User: The target is L-amino acid N-acyltransferase YncA from Actinomycetes.

Target sequence: MTRDEMAGRCSHPARTVPGGEADGGSGGLPPAGGTAAPPGVAIRPMCEADADEVLAIYQAGLDTGDAGFETTAPGWEAFSRGKLPGLSHVAADTATGRVLGWVAASPVSSRCVYAGVVEHSVYVHPGRRTHGIGRALLTAFIAAGEDAGVWTIQAGIFPENTASLRLHEALGFRTVGVRERLGRHHGVWRDVVLMERRSTVAGR

Starting minibinder: MSLEELKSKIMDIKDEMKSLVEKAKEKNGASLDDEEFRELIREARRKMRFLANALANKHGGSGEAKELLKEVKDFMEYFDFY

Computed backbone of the complex, before any changes:
Amino acid sequence: MTRDEMAGRCSHPARTVPGGEADGGSGGLPPAGGTAAPPGVAIRPMCEADADEVLAIYQAGLDTGDAGFETTAPGWEAFSRGKLPGLSHVAADTATGRVLGWVAASPVSSRCVYAGVVEHSVYVHPGRRTHGIGRALLTAFIAAGEDAGVWTIQAGIFPENTASLRLHEALGFRTVGVRERLGRHHGVWRDVVLMERRSTVAGR
Amino acid sequence: MSLEELKSKIMDIKDEMKSLVEKAKEKNGASLDDEEFRELIREARRKMRFLANALANKHGGSGEAKELLKEVKDFMEYFDFY
């Protein structure tokens, strides 16, 4: 059996709303989504009908150069196959139904002892990069994860993506360390900040 | 997730893994050394591990959940070679 390493899917930097989150991270554990979302935005489970908008937002984030190592978003089949069931959400405009952002997670290992450890990505539509959408998505994701027994969420974030770093800190993630020159992206070796949140309710 | 939702998602992954084996047989005449096939099976196994954890965490006291967890364990042992 060829050893398939976890490094190729290490947590990709997430693109979030620009910095300016003033509330801190205390709102990270609301009940159902929606209650933490900005006015006119609802957080709901992602579904197949969202595919084109999700992938377009993903591609727009990758095009910034600071969101992840991929250069091209995958097709929907590959995308959905790689994501954990029950943890994917979208932020939708309540008036138009348009997708404004998404969050989803992948497992970090096939070992049973790590079954509750996930890595996530969160992406916000470039025309909607206001504070609040990324926070709402990540807040809903954290709650859904704890409900499903996720005890640790990991994220790899390019140091240049300072808005994402601030968002994650505000929601209780801590910097574990900097992974130096972890991968090559458009010919340049990039550092990745590894951040992680340990649940206080799951995995007790 | 409810017990019914978890059961449905678990069955979806089982079907996915069975389908991958069938595809590998058609393409390679029952060869299992296709690296792409192995990566897809490993990915499905990771998803199954997550779902089993969620089932045990939320519904572990239920007799139905206990039976389902045993079914998953037996099924996954068949794929221990990947």

Expert: All structures and binding changes here are computed predictions, not observations.

User: The first trial changes the binder by R38E, L51Q and N57F. L51 touches target P85, N57 touches target G149, and R38 has no steady contact. How should the variant rank against the start?

Expert: Below it in predicted binding, so the start stays. No reliable pose emerges to explain why, though polar glutamine may suit the target's proline less than leucine does.

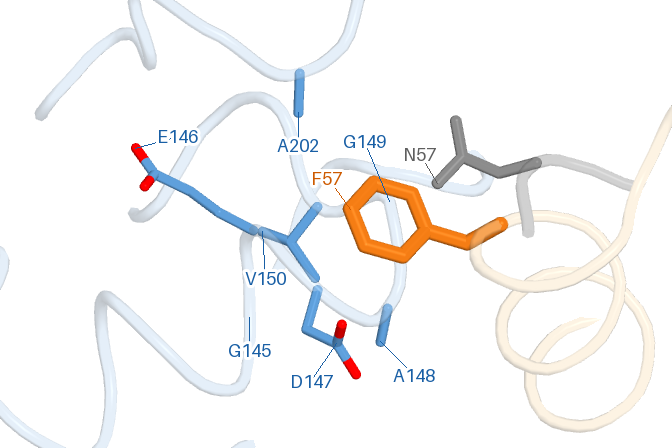
N57F laid onto the earlier pose near target D147, A148 and G149, with the old side chain gray, the new orange and the target blue. These views use one predicted model apiece and draw its polar contacts as dashes; a bond that most other predictions lack is treated as absent in the text.

User: Binder K9, in helix 1, rests on target P85. Does K9F weaken binding?

Expert: No, it is predicted to strengthen it greatly, and is kept. F9 covers both P85 and G86 of the target. A flat ring probably fits this exposed proline-glycine loop better than a flexible, charged lysine.

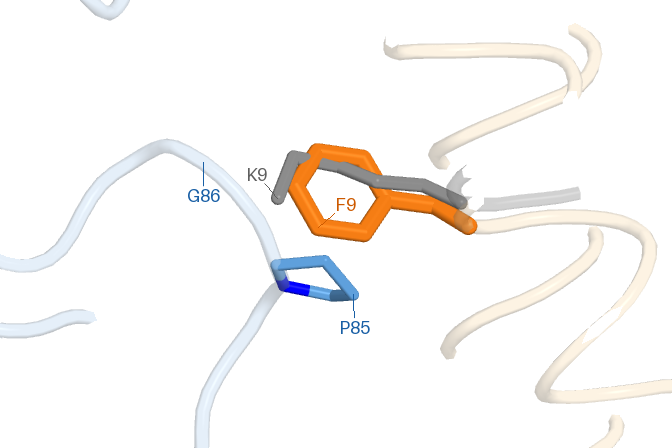
K9F beside target P85 and G86.

User: In helix 2, E43 forms a salt bridge with target R81, and N57 touches target G149. How do E43T and N57Y affect the favourability of binding?

Expert: It goes up in the prediction, and both carry forward. T43 only grazes target R81 and G82, while Y57 spreads over target D147, G149 and A202. The broader ring contact may outweigh the lost salt bridge.

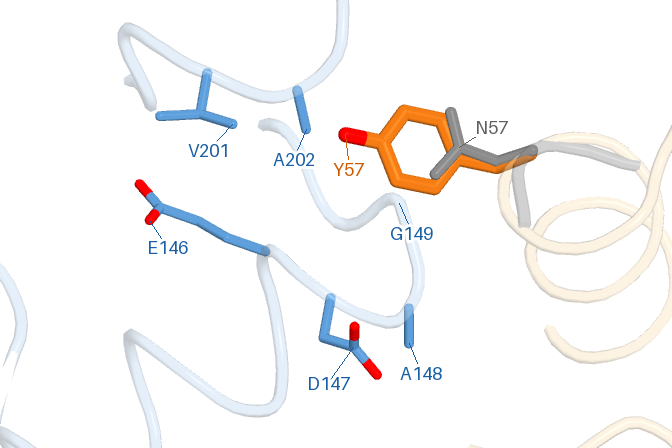
N57Y near target D147, G149 and A202.

User: Next come K47V, R49N and F50V. K47 and R49 hydrogen-bond to the backbone of target R81 and S110 respectively, and F50 lies against target L84, L87, A148 and V150. Where does this variant rank?

Expert: Below the best design so far in predicted binding. V47 cannot make the hydrogen bond, N49 keeps its bond but leaves target C112, and V50 reaches only target L84 and P107. The shorter side chains probably leave this surface underfilled.

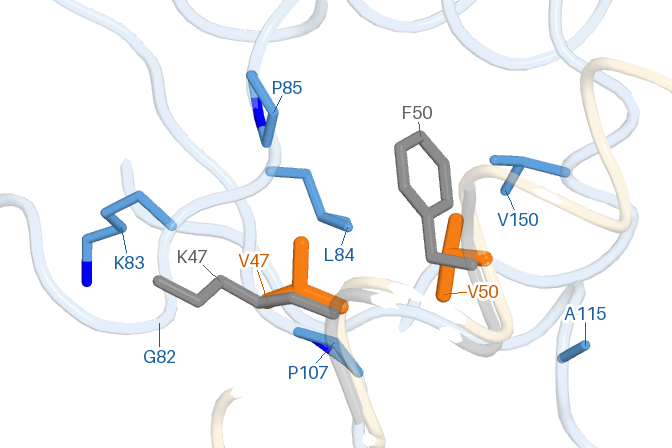
K47V and F50V near target L84, P85, P107 and V150.

User: Binder M11, E39 and R45 have no steady target contacts. Do M11A, E39Q and R45I weaken binding?

Expert: No, predicted binding strengthens, and all three stay. I45 brushes target S110 and binder R46 picks up target V108, but such small additions do not clearly explain the gain.

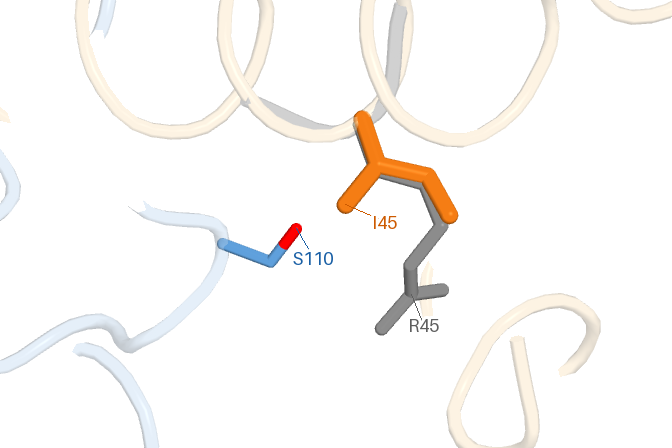
R45I near target S110.

User: K58 makes a salt bridge with target D147, while A56 has no steady contact. What do A56H and K58Q do to favourability?

Expert: The computed favourability goes down, so they are dropped. Q58 touches target D147 and A148 and bonds to the D147 backbone, but the pose shifts and binder M1 loses its own hydrogen bond to D147. Losing the charge pair may contribute.

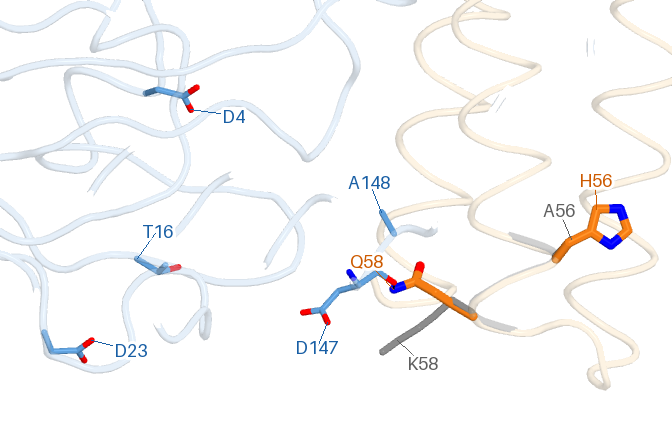
K58Q and A56H, with target D147 and A148 among the residues drawn.

User: R46 lies along target P107 to S110, R49 touches target C112 and bonds to the S110 backbone, and D74, in helix 3, has no steady contact. How does R46G, R49Y and D74E rank as a set?

Expert: Above the best design so far in predicted binding, and it takes over. G46 hardly meets the target, but Y49 covers target S110, R111, C112 and A115, and binder R42, T43 and I45 gain packing nearby. Removing an arginine may let the helix settle closer while tyrosine covers the loop.

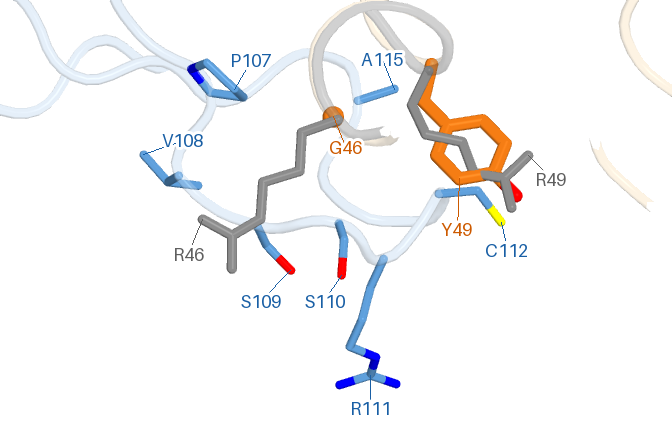
R49Y and R46G along target P107 to C112 and A115.

User: Binder D15 has no lasting contact. Does D15N weaken binding?

Expert: No, predicted binding looks unaffected, and the change is not kept. N15 also stays clear of the target, so the charge here seems unimportant.

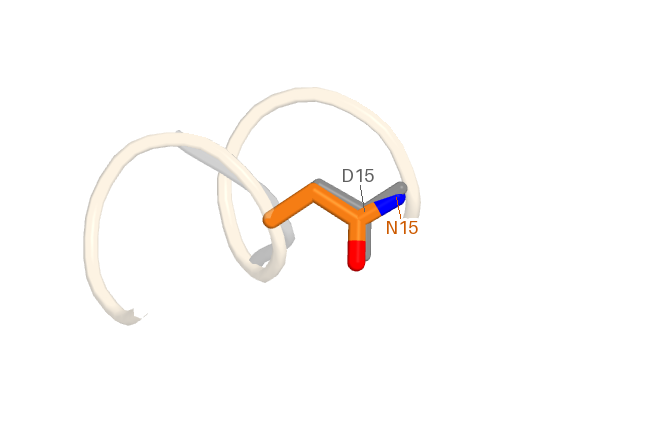
D15N, with no target residue close enough to draw.

User: E16 touches target R81, G46 skims target P107, S109 and S110, and N53 touches target A115 and bonds to the G149 backbone. How does favourability respond to E16P, G46H and N53S?

Expert: It falls sharply in the prediction, with no dependable pose. Proline could disrupt helix 1, histidine could crowd the target, and serine may be too short for the hydrogen bond, but these cannot be separated.

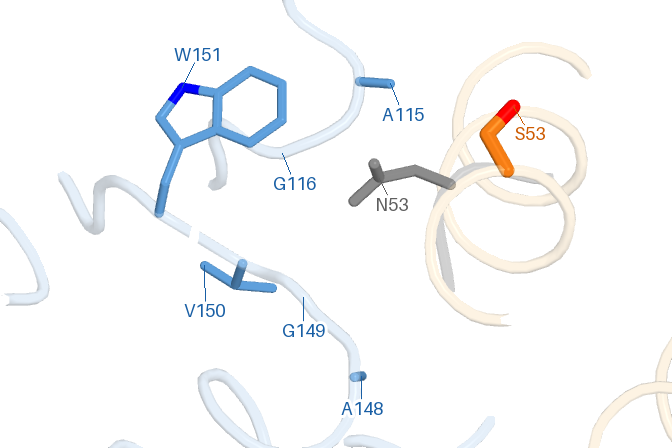
N53S laid onto the earlier pose near target A115 and G149.

User: K47 bonds to the backbone of target R81 and touches target L84 and P107. Where does K47F rank?

Expert: Far below the best design so far in predicted binding. F47 lies along target R81 to P85 but cannot donate the hydrogen bond, and binder F9, E16 and T43 each lose a contact. Lysine probably provides an anchor that a bulky ring cannot replace.

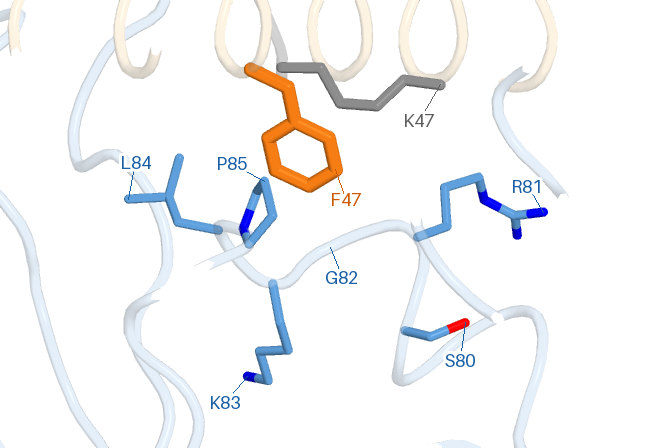
K47F beside target R81 to P85.

User: The backbone of M1 bonds to target D147, F9 covers target P85 and G86, and G46 sits lightly by target P107, S109 and S110. Do M1H, F9Y and G46W weaken binding?

Expert: Yes, greatly, according to the prediction. H1 adds hydrogen bonds to target G86 and D147, and Y9 keeps the same partners. W46 presses on its three target neighbours, while binder R42, T43 and I45 lose their packing, suggesting that tryptophan props the helix away.

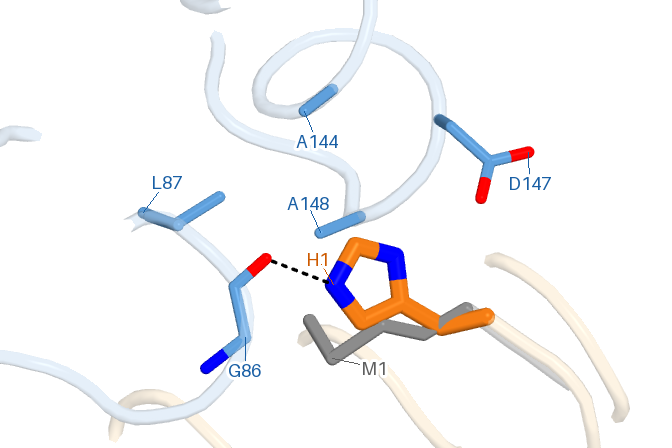
M1H near target G86, D147 and A148.

User: Binder loop residues N28, F81 and Y82 have no steady contacts. How do N28G, F81W and Y82I affect favourability?

Expert: It is predicted to stay about the same, and they are set aside. None of the replacements engages the target either.

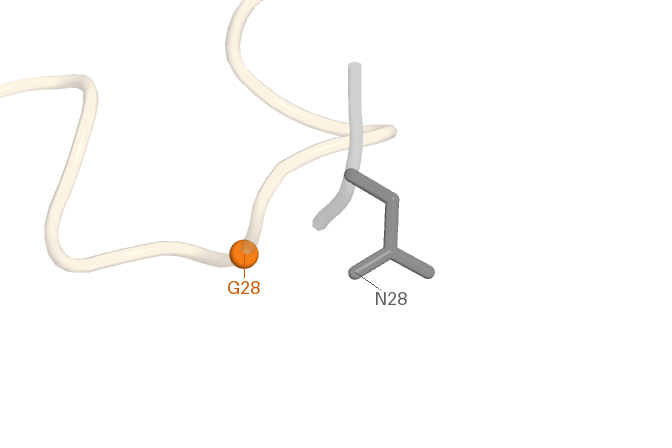
N28G, with no target residue in drawing range.

User: G46 grazes target P107, S109 and S110, and K47 bonds to the backbone of target R81. How does a variant with G46F and K47R rank?

Expert: Far below the best design so far in predicted binding. F46 meets target P107 and S110, R47 bonds to the backbone of target K83 instead, and binder E16, R42 and T43 lose contacts. Crowding at 46, the moved hydrogen bond, or both may be responsible.

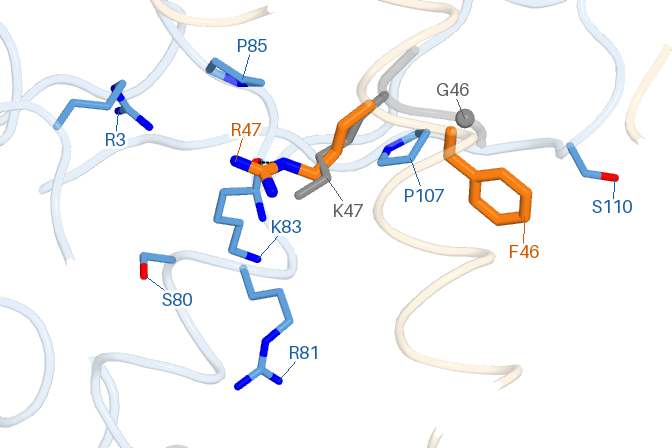
K47R and G46F near target R81, K83, P107 and S110.

User: R42 touches target S110, A54 touches target A148, and Y57 covers target D147, G149 and A202. Do R42Q, A54W and Y57F weaken binding?

Expert: No, predicted binding is about unchanged, and they are not adopted. Q42 and F57 keep the same partners, so the tyrosine hydroxyl seems dispensable. W54 adds target G86, but the pose shifts and binder M1 and K58 lose contacts with target D147, perhaps cancelling any gain.

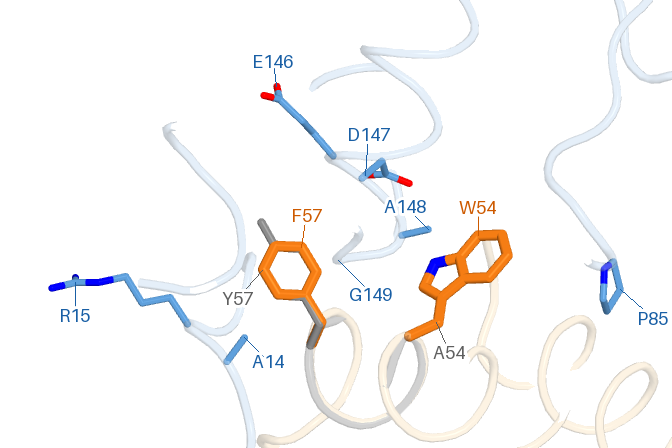
Y57F and A54W near target P85, D147, A148 and G149.

User: R42 rests on target S110, G46 lightly meets the same stretch, and N53 bonds to the backbone of target G149. What happens to favourability with R42Q, G46R and N53L?

Expert: The computed favourability drops steeply, and no trustworthy pose is found. R42Q was tolerated in the previous trial, so suspicion falls on renewed bulk at 46 and on leucine, whose side chain cannot hydrogen-bond.

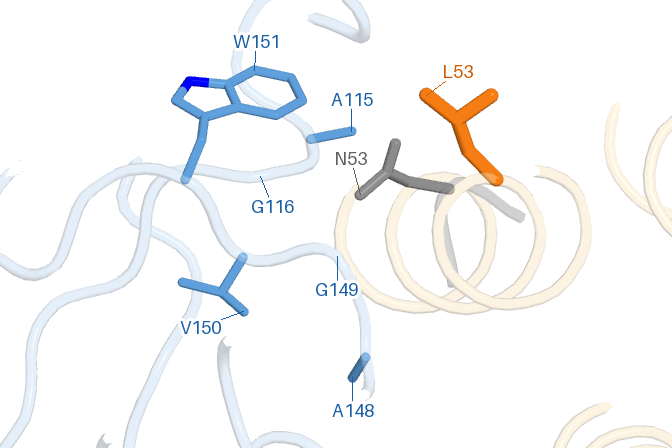
N53L laid onto the earlier pose near target A115 and G149.

User: Binder E77 and Y82 have no steady contacts. How does the variant with E77K and Y82I rank?

Expert: Level with the best design so far in predicted binding, so it is not kept. K77 stays off the target, I82 just brushes target S110, and binder T43 loses target P107, with little net effect.

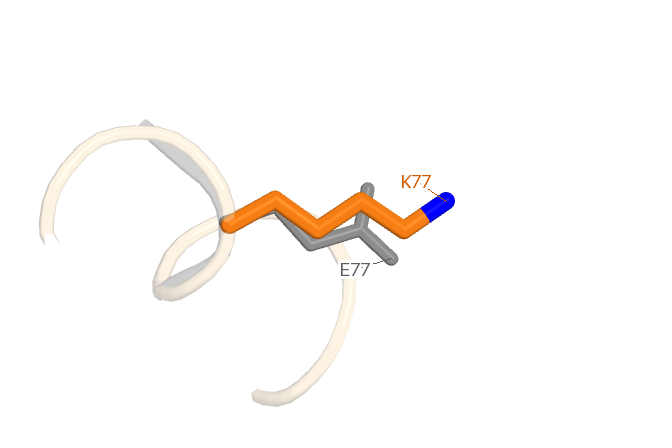
E77K, with no target residue near enough to show.

User: T43 touches target P107, and F50 lies against target L84, L87, A148 and V150. Do T43S and F50I weaken binding?

Expert: Yes, the prediction is weaker. S43 hardly reaches P107, and I50 trades target L87, A148 and V150 for P107 and A115. Like valine, isoleucine seems unable to span this hydrophobic patch, though the lost threonine methyl may also matter.

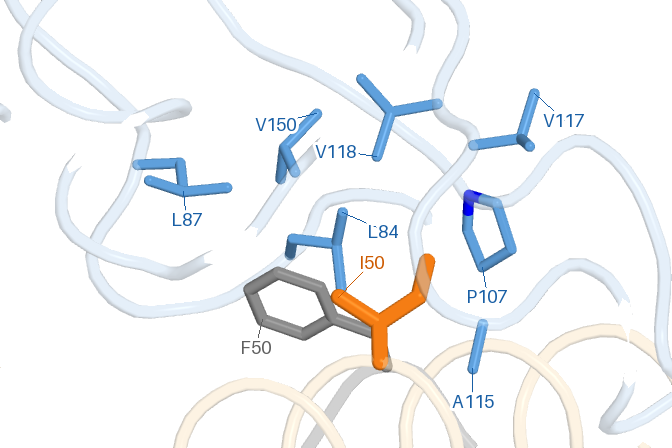
F50I among target L84, L87, P107, A115 and V150.

User: Which design is best overall, and what does this target want?

Expert: The best carries K9F, M11A, E39Q, E43T, R45I, R46G, R49Y, N57Y and D74E. Its modelled interface is confident, and it is predicted to bind far better than the start.

Final sequence: MSLEELKSFIADIKDEMKSLVEKAKEKNGASLDDEEFRQLIRTAIGKMYFLANALAYKHGGSGEAKELLKEVKEFMEYFDFY

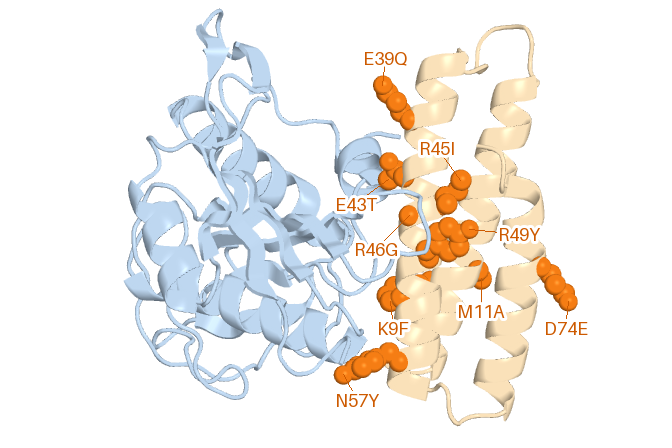
The final complex, with the target pale blue, the binder pale orange and the changed side chains as orange spheres.

The predictions favor aromatic rings at four binder positions: 9 on target P85 and G86, 49 on the S110 to A115 loop, 50 on L84, L87, A148 and V150, and 57 on D147, G149 and A202. They also favor keeping three polar anchors: K47 and N53 for the backbone of target R81 and G149, and K58 for the charge of target D147. With Y49 present, glycine is preferred at 46.

They argue against bulk at 46, a ring at 47 and smaller branched residues at 50. The evidence is firmest for F9 and K47, each tested by a single change; the other preferences are inferred from combinations.